# An Antibody Interface with a Halobacterial Output Domain

A helical tyrosine, offering both a broad ring and a hydrogen-bonding hydroxyl, stood out in the site studied here. It belonged to the target, a Halobacterial output domain-containing protein from Halobacteriales.

Target sequence: MSISTDLIYRLAEKTSKDPSDLPPLADVVDPTVLERVVESADDSVDLDFRYLDHEVTVSGDGTVRVNERHE

Starting antibody Fv: VH: QVQLKQSGAELVRPGASVKLSCKASGYNFTESLINWLKKRPGQGLEWIARIILYYDSTYYNENFKDKATLTAEKSSSNVYMQLSSLTSEDSAVYFCARDGFDPGLYQFIDMDVWGTGTTVTVSS VL: DIVMTQSQKFMSTSGGDRVSITCKTSQNIGTSVAWFQQKPGQSPKLLIYSASTRYTGVSDRFTGSGSGTEFIFTISYAQSEDLADYFCHQHYSASKTFGAGTKLELK

This is the structural model for those sequences.
Amino acid sequence: MSISTDLIYRLAEKTSKDPSDLPPLADVVDPTVLERVVESADDSVDLDFRYLDHEVTVSGDGTVRVNERHE
Amino acid sequence: QVQLKQSGAELVRPGASVKLSCKASGYNFTESLINWLKKRPGQGLEWIARIILYYDSTYYNENFKDKATLTAEKSSSNVYMQLSSLTSEDSAVYFCARDGFDPGLYQFIDMDVWGTGTTVTVSS
Amino acid sequence: DIVMTQSQKFMSTSGGDRVSITCKTSQNIGTSVAWFQQKPGQSPKLLIYSASTRYTGVSDRFTGSGSGTEFIFTISYAQSEDLADYFCHQHYSASKTFGAGTKLELK
């Protein structure tokens, strides 16, 4: 399973949305940057972005964290 | 090479059940969603249900929740739809169609690849 | 459910002309509209999604536009192979719905 597919399914779960309803992730993060972060395999490298009122962190080790953002 | 192959035509009696199959090939089966749709002559398409293969999770059109049941067999890349308590109104062509992932947009694209359809005829 | 309305059931072409098909929706769905082509005896084929994005391999003679509640599908130079049913679909909600279709016929 590619990191991008796993990310979409995790975002659908965390936002309580059907995966087919999610807007393009490419609107908020460059997919090639995301893939390069994961390919680094360096867990000291993180990519942070916002998506549907959530703060998303993808680490170089492939870990995906999704947190609801409160203002 | 992405293909959805559907089982052959069915001639069935009212009150019976039928199980239709849709075999996926040419892509990673668990990275997609599979929809089932009904097409009757002179009518528009009706969406029946979809299954998310990654979760094995189903979601049904309310009008079909007592009619259709979706299952999957991941080892053979098959999705099945069972139609129960058949009536003449169930006579139709049934399609499976996947929501494929577009890595350029990081988005699923609705029904980008379709099966060839299975004709079900319910004889009175 | 989101209702998709194609007011024209049939449209005619003499060949080489511009054909436009309108789809109206019962609520604002942003740009979450797709257009499909279906020829007799064949499965539907995706042409346009997200209102204006052509699917891979689709001729640039097919275009889509619109947002909100009104969407337009256009064939710029209609050809004999374009004779088919065309229908809109919303991908805004998981409860998927379709227009009833518009049949493009030779005049």

Residues were numbered sequentially along each chain, without an antibody numbering scheme. All structures and binding outcomes were computed predictions, and none was measured.

In the starting model, CDR-H2 gathered around that tyrosine, target Tyr9. CDR-H3 reached from the same helix to the target backbone at Leu25 and Ala26, while heavy-chain Arg50 formed a salt bridge with target Asp18. Each candidate was made from the best design so far.

## CDR-H3 and the CDR-H1 edge

Heavy-chain p.Gly104Ser left the binder on par with the starting design in predicted binding. The glycine had grazed target Ala26 and Pro31, and serine found no steady partner. Elsewhere, new polar contacts with target Tyr9 and Glu13 may have offset lost packing on target Ile8, Tyr9 and Leu25. The substitution was not kept.

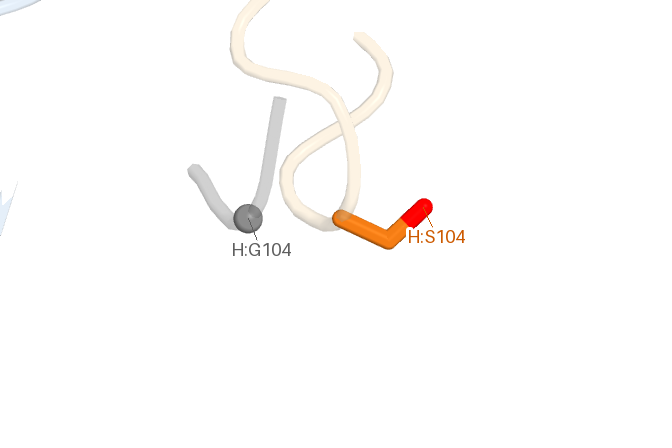
Heavy-chain p.Gly104Ser is shown with the old side chain gray and the new one orange; target residues, blue in close-ups, were too distant to draw. Throughout, dashed lines are the polar contacts of just the one model drawn; the text counts only contacts that most of the models share.

With heavy-chain p.Asp99Ser, computed affinity roughly matched that of the starting design. Both side chains only brushed target Ser20. A salt bridge appeared between light-chain Lys96 and target Asp21 without evident benefit, and the starting design was retained.

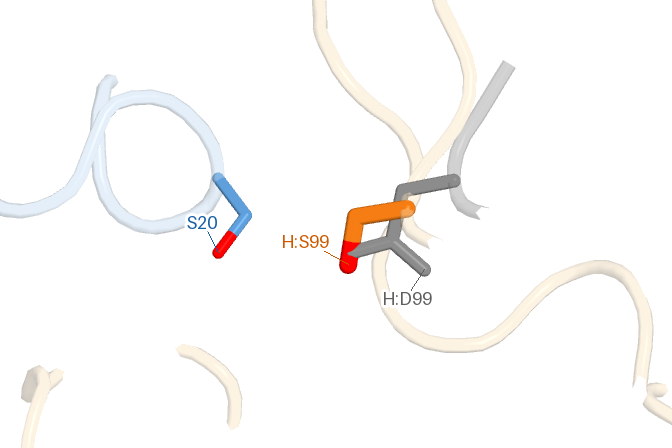
Heavy-chain p.Asp99Ser is shown beside target Ser20.

Together, heavy-chain p.Glu31Thr, p.Phe108Leu and p.Asp110Glu were predicted to leave the antibody binding more tightly. Heavy-chain Glu31 had contacted target Met1, Ser2 and Thr5, whereas the shorter threonine hydrogen-bonded to target Thr5, lay against target Tyr9 and bonded to it through its own backbone. Heavy-chain Leu108 kept the phenylalanine's contacts with target Ile8 and Pro19 but gave up Tyr9 and Ser20, and position 110 stayed peripheral. A small polar residue plausibly suited the start of the helix, although no substitution could be credited alone. All three were carried forward.

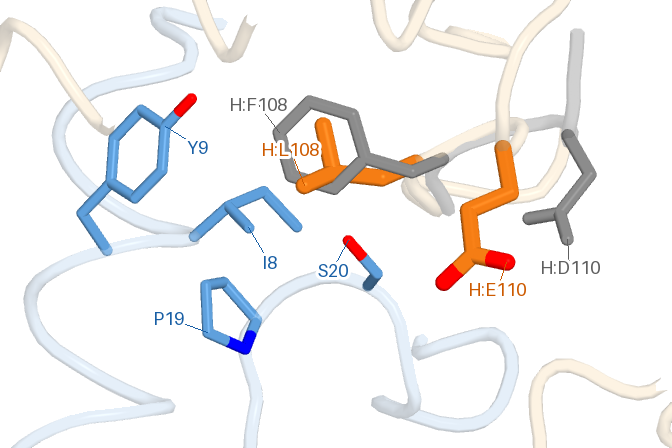
Heavy-chain p.Phe108Leu and p.Asp110Glu are shown with target Ile8, Tyr9, Pro19 and Ser20.

After heavy-chain p.Asp99Asn, p.Leu105Gly, p.Leu108Phe and p.Glu110Asp, the binder showed approximate parity in modelled affinity with the best design so far. Heavy-chain Gly105 lost the leucine's contact with target Pro24 but preserved the main-chain hydrogen bonds to target Leu25 and Ala26, which need no side chain. The restored phenylalanine added contacts with target Thr5 and Tyr9, while the other two positions remained marginal. Gains and losses may have cancelled, and the candidate was set aside.

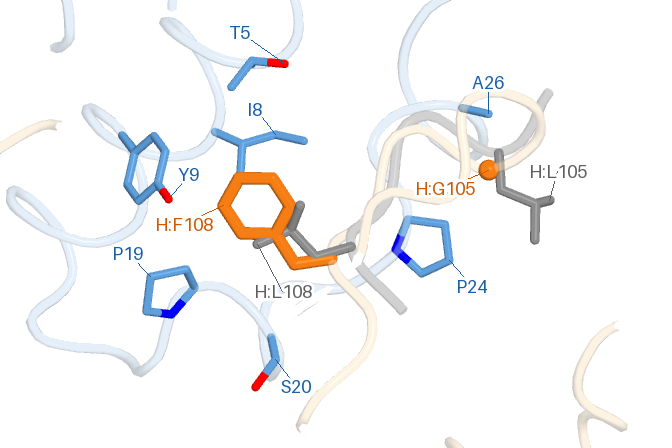
Heavy-chain p.Leu108Phe and p.Leu105Gly are shown with target Thr5, Ile8, Tyr9, Pro19, Pro24 and Ala26.

## The aromatic residues facing the helix

Heavy-chain p.Tyr55Pro made the binder inferior to the best design so far in predicted binding. The tyrosine had rested against target Tyr9 and Pro19 and hydrogen-bonded to the Tyr9 backbone. The candidate could not be placed reliably and was dropped. Proline lacks both the aromatic ring and the hydroxyl, and it also constrains the backbone, so any of these changes could have mattered.

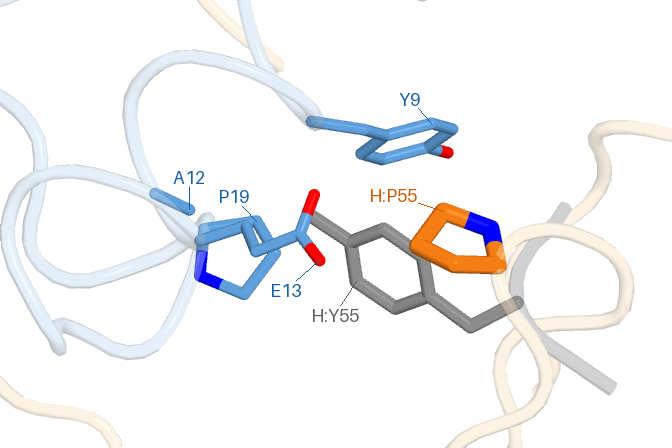
Heavy-chain p.Tyr55Pro is shown with target Tyr9, Ala12, Glu13 and Pro19.

For heavy-chain p.Arg50Lys, p.Tyr54Arg, p.Phe101Tyr and p.Gly104Ile, computed affinity decreased sharply. In the parent, the arginine had paired with target Asp18, the tyrosine had covered target Asp6 and Tyr9, and the phenylalanine had met target Thr5 and Ile8. Disturbing these contacts, or crowding the loop with isoleucine, might have been responsible, but no dependable complex emerged to distinguish the possibilities.

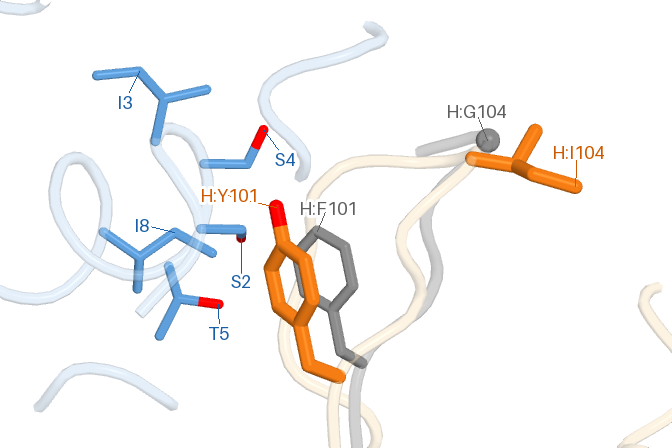
Heavy-chain p.Phe101Tyr and p.Gly104Ile are shown with target Ser2, Ile3, Ser4, Thr5 and Ile8.

Heavy-chain p.Tyr54His, p.Tyr106Phe and p.Leu108Ile were expected to leave the antibody binding far less tightly. Though chemically modest, they altered the partners of three target patches at once: Asp6 and Tyr9; Ile3, Leu25 and Leu34; and Ile8 and Pro19. The candidate's orientation was uncertain, so the loss could not be traced to one patch.

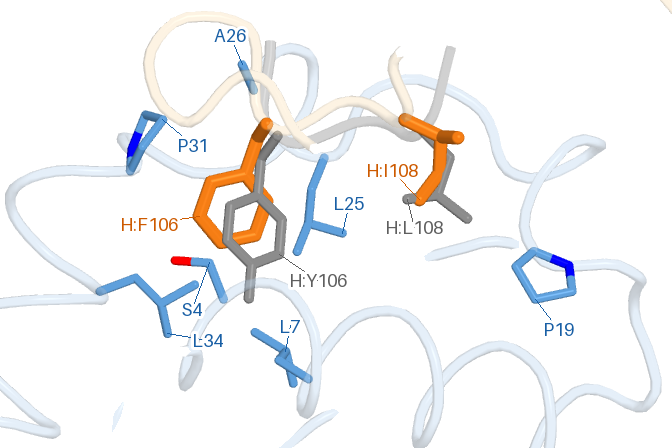
Heavy-chain p.Tyr106Phe and p.Leu108Ile are shown with target Ser4, Leu7, Pro19, Leu25, Pro31 and Leu34.

After heavy-chain p.Tyr55Ile with light-chain p.Tyr92Phe and p.Ser93Phe, the binder showed a large loss in predicted affinity. No trustworthy arrangement was obtained. Because the two light-chain residues had scarcely engaged the target, suspicion fell on replacing the flat ring beside target Tyr9 and Pro19 with a branched side chain, though this was not tested alone.

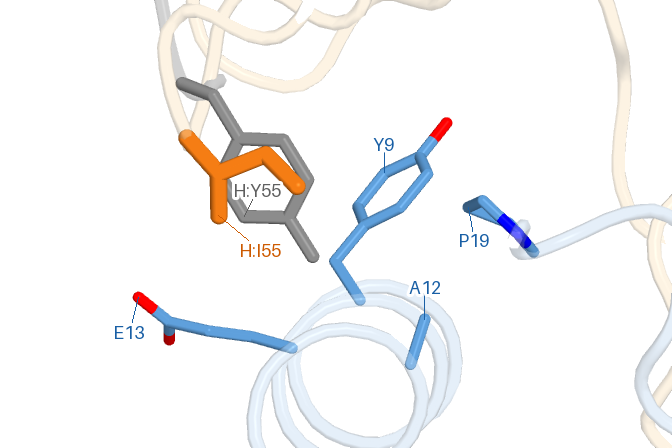
Heavy-chain p.Tyr55Ile is shown with target Tyr9, Ala12, Glu13 and Pro19.

Heavy-chain p.Leu33Ile, p.Arg50Gly, p.Tyr55Asn and p.Phe101Arg made the binder far inferior in modelled binding. They removed the salt-bridge partner of target Asp18, took a ring away from target Tyr9, and put a charge where phenylalanine had met the nonpolar target Ile8. Each was a plausible liability, but the geometry remained unresolved. The best design so far was unchanged.

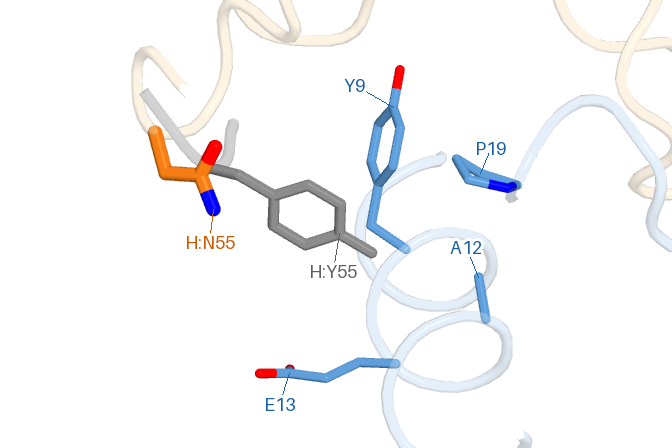
Heavy-chain p.Tyr55Asn is laid onto the earlier design's pose, with target Tyr9, Ala12, Glu13 and Pro19.

## Around target Asp18, Pro19 and Ser20

With heavy-chain p.Asp99Asn alone, computed affinity increased greatly, and this candidate became the best design so far. Asparagine, like aspartate, only skirted target Ser20, so direct contact did not explain the gain. Elsewhere, heavy-chain Arg50 and light-chain Ala94 closed against target Asp18, and heavy-chain Gln107 met target Pro23.

Removing a negative charge near this acidic loop may have helped, but serine had also removed it without benefit, suggesting that the amide's shape or hydrogen bonding mattered too. The same substitution had earlier appeared in a neutral combination, where its companions presumably masked it.

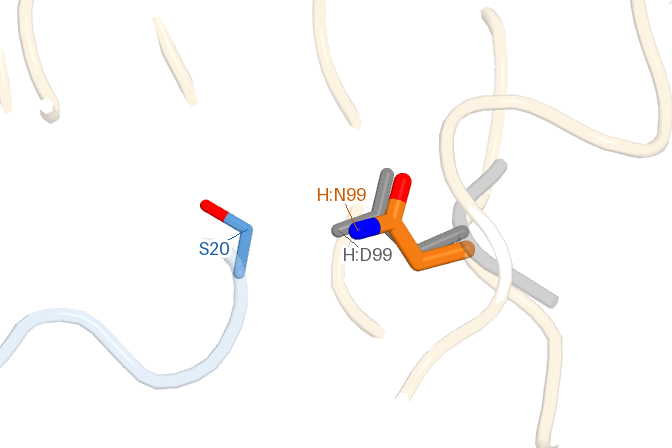
Heavy-chain p.Asp99Asn is shown beside target Ser20.

Heavy-chain p.Ile52Ala was predicted to leave the antibody binding much less tightly. Isoleucine had lain against both target Tyr9 and Pro19, whereas alanine hardly reached Tyr9. Heavy-chain Arg50 also lost its packing against target Asp18, and heavy-chain Tyr54 and Tyr55 lost hydrogen bonds to target Arg10 and the Tyr9 backbone, respectively. The isoleucine's nonpolar bulk therefore appeared to support its neighbours as well, and it was retained.

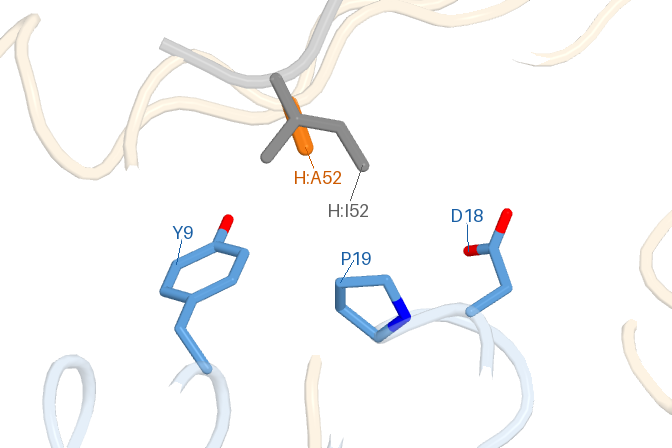
Heavy-chain p.Ile52Ala is shown with target Tyr9, Asp18 and Pro19.

## CDR-H2 and the charged residues of the helix

After heavy-chain p.Arg50Ser, p.Tyr54Leu and p.Tyr55Ile, the binder showed a steep loss in expected affinity. In the best design so far, the two tyrosines had flanked target Tyr9 and hydrogen-bonded with target Asp6, Arg10 and the helix backbone. Aliphatic side chains could not supply those bonds, nor could serine replace the salt bridge to target Asp18. Without a credible model of the complex, this remained an inference.

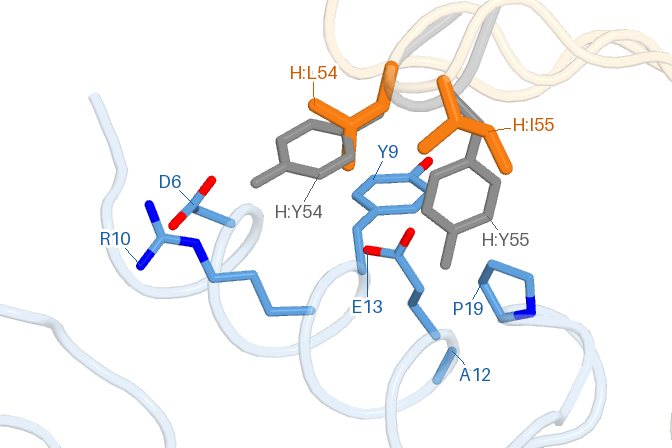
Heavy-chain p.Tyr55Ile and p.Tyr54Leu are laid onto the earlier design's pose, with target Asp6, Tyr9, Arg10, Glu13 and Pro19.

Heavy-chain p.Thr31Glu and p.Tyr54Lys with light-chain p.His91Tyr made the binder inferior in predicted binding. The lysine formed a salt bridge with target Asp6 but gave up the ring's contact with target Tyr9 and the hydrogen bond to target Arg10. The glutamate still engaged target Thr5 and Tyr9, and light-chain Tyr91 settled against target Ser20. Heavy-chain Tyr55 traded its bond to the target Tyr9 backbone for one to Asp6. In this combination, a new charge pair apparently did not repay the lost contacts, and the candidate was discarded.

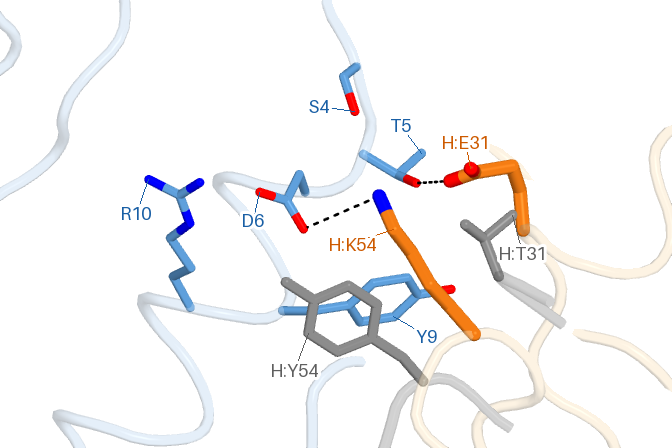
Heavy-chain p.Tyr54Lys and p.Thr31Glu are shown with target Ser4, Thr5, Asp6, Tyr9 and Arg10.

## The nonpolar patch around target Leu25

For heavy-chain p.Tyr106Lys and p.Gln107Trp with light-chain p.His91Leu, computed affinity fell far below that of the best design so far. The tyrosine had sat among target Leu7, Ile8, Leu25, Pro31 and Leu34, probably poor surroundings for a charge. The glutamine had bonded to the backbone of target Leu22 and lain along Pro23 and Pro24, where tryptophan may have been too bulky. No reliable binding mode was available to check either idea.

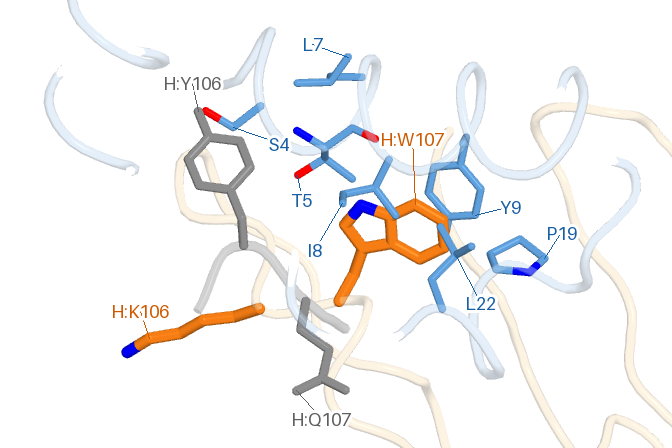
Heavy-chain p.Tyr106Lys and p.Gln107Trp are laid onto the earlier design's pose, with target Ser4, Leu7, Ile8, Pro19 and Leu22.

Heavy-chain p.Tyr55Ser, p.Phe101Val and p.Tyr106Gly with light-chain p.Ser93Ala were predicted to leave the antibody binding less tightly. Glycine preserved the main-chain bond to target Leu25 but surrendered the surrounding side-chain contacts, and heavy-chain Ser55 merely grazed target Glu13. Valine still reached target Ile8, while the light-chain position stayed peripheral. Reduced packing at two patches was a likely cause, despite some new contacts elsewhere, and none of the substitutions was kept.

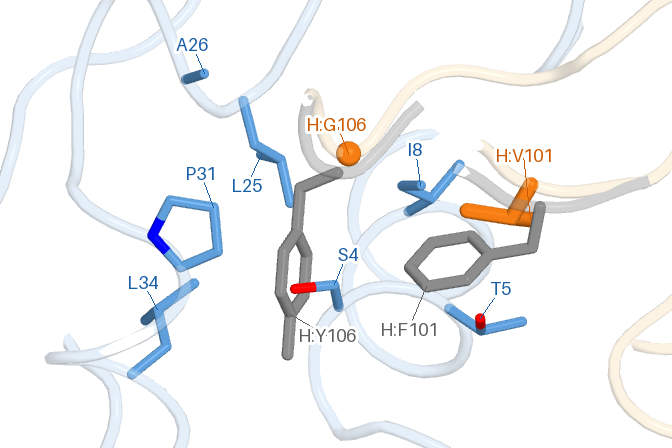
Heavy-chain p.Tyr106Gly and p.Phe101Val are shown with target Ser4, Thr5, Ile8, Leu25, Pro31 and Leu34.

After heavy-chain p.Tyr55Phe, p.Tyr106Ile and p.Glu110Asp with light-chain p.His91Tyr, the binder showed a gain in predicted affinity over the best design so far. Phenylalanine kept the ring contacts with target Tyr9, Glu13 and Pro19, suggesting that the hydroxyl was dispensable. Isoleucine lay against target Ile3, Leu25 and Pro31 and retained the main-chain bond to Leu25.

The other two substituted residues made only glancing contact. Light-chain Lys96 exchanged its salt bridge with target Asp21 for a hydrogen bond to the target Ser20 backbone, and heavy-chain contacts with target Arg10 and Pro24 were reduced. The gain could be assigned only to the four substitutions together, and all were kept.

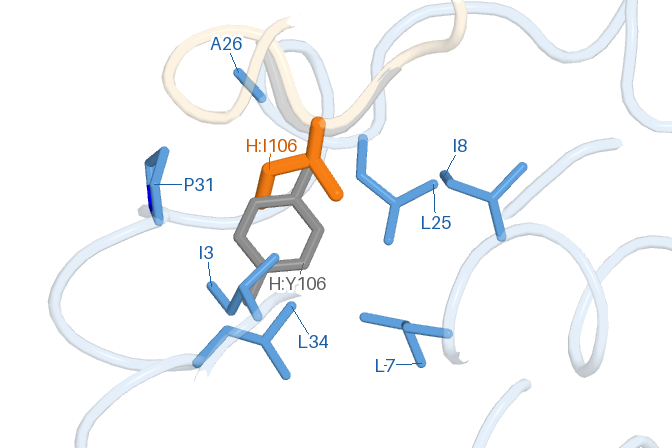
Heavy-chain p.Tyr106Ile is shown with target Ile3, Leu7, Ile8, Leu25, Pro31 and Leu34.

## The interface as a whole

That candidate was the best overall, with a confidently modelled interface and predicted binding far better than at the start. It carried heavy-chain p.Glu31Thr, p.Tyr55Phe, p.Asp99Asn, p.Tyr106Ile and p.Phe108Leu, plus light-chain p.His91Tyr. Heavy-chain position 110 had returned to aspartate.

Final sequence: VH: QVQLKQSGAELVRPGASVKLSCKASGYNFTTSLINWLKKRPGQGLEWIARIILYFDSTYYNENFKDKATLTAEKSSSNVYMQLSSLTSEDSAVYFCARNGFDPGLIQLIDMDVWGTGTTVTVSS VL: DIVMTQSQKFMSTSGGDRVSITCKTSQNIGTSVAWFQQKPGQSPKLLIYSASTRYTGVSDRFTGSGSGTEFIFTISYAQSEDLADYFCHQYYSASKTFGAGTKLELK

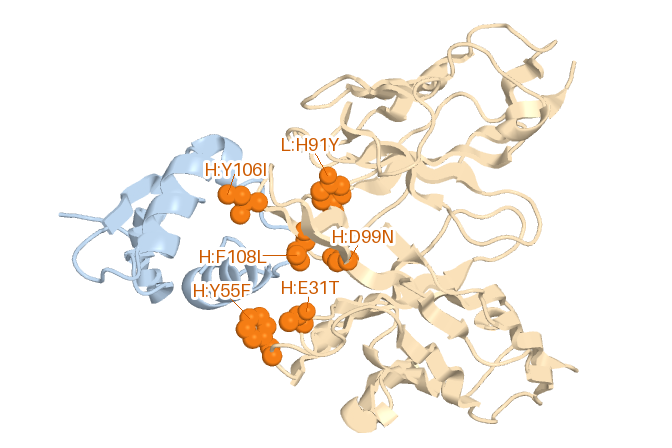
The final complex is shown with the target pale blue, the binder pale orange and the side chains that differ from the start as orange spheres.

The predictions favored enclosing target Tyr9 and Pro19 with nonpolar bulk at heavy-chain position 52, tyrosine at 54 and an aromatic ring at 55. Heavy-chain Thr31 added a backbone hydrogen bond, while nonpolar heavy-chain Phe101 and Leu108 covered target Ile8. Around target Leu25, the favored designs combined main-chain bonds from heavy-chain positions 105 and 106 with a substantial hydrophobic side chain at 106 and glutamine at 107. Near the acidic loop, they kept heavy-chain Arg50 paired with target Asp18, supported by light-chain Ala94 and Lys96. Asparagine at heavy-chain position 99 was the only gain isolated to one substitution.

The predictions argued most directly against alanine at heavy-chain position 52 and proline at 55. On the weaker evidence of combined substitutions, they also disfavored replacing heavy-chain Arg50 or Tyr54, removing the ring at 55, placing a positive charge at 101 or 106, or stripping 106 of its side chain.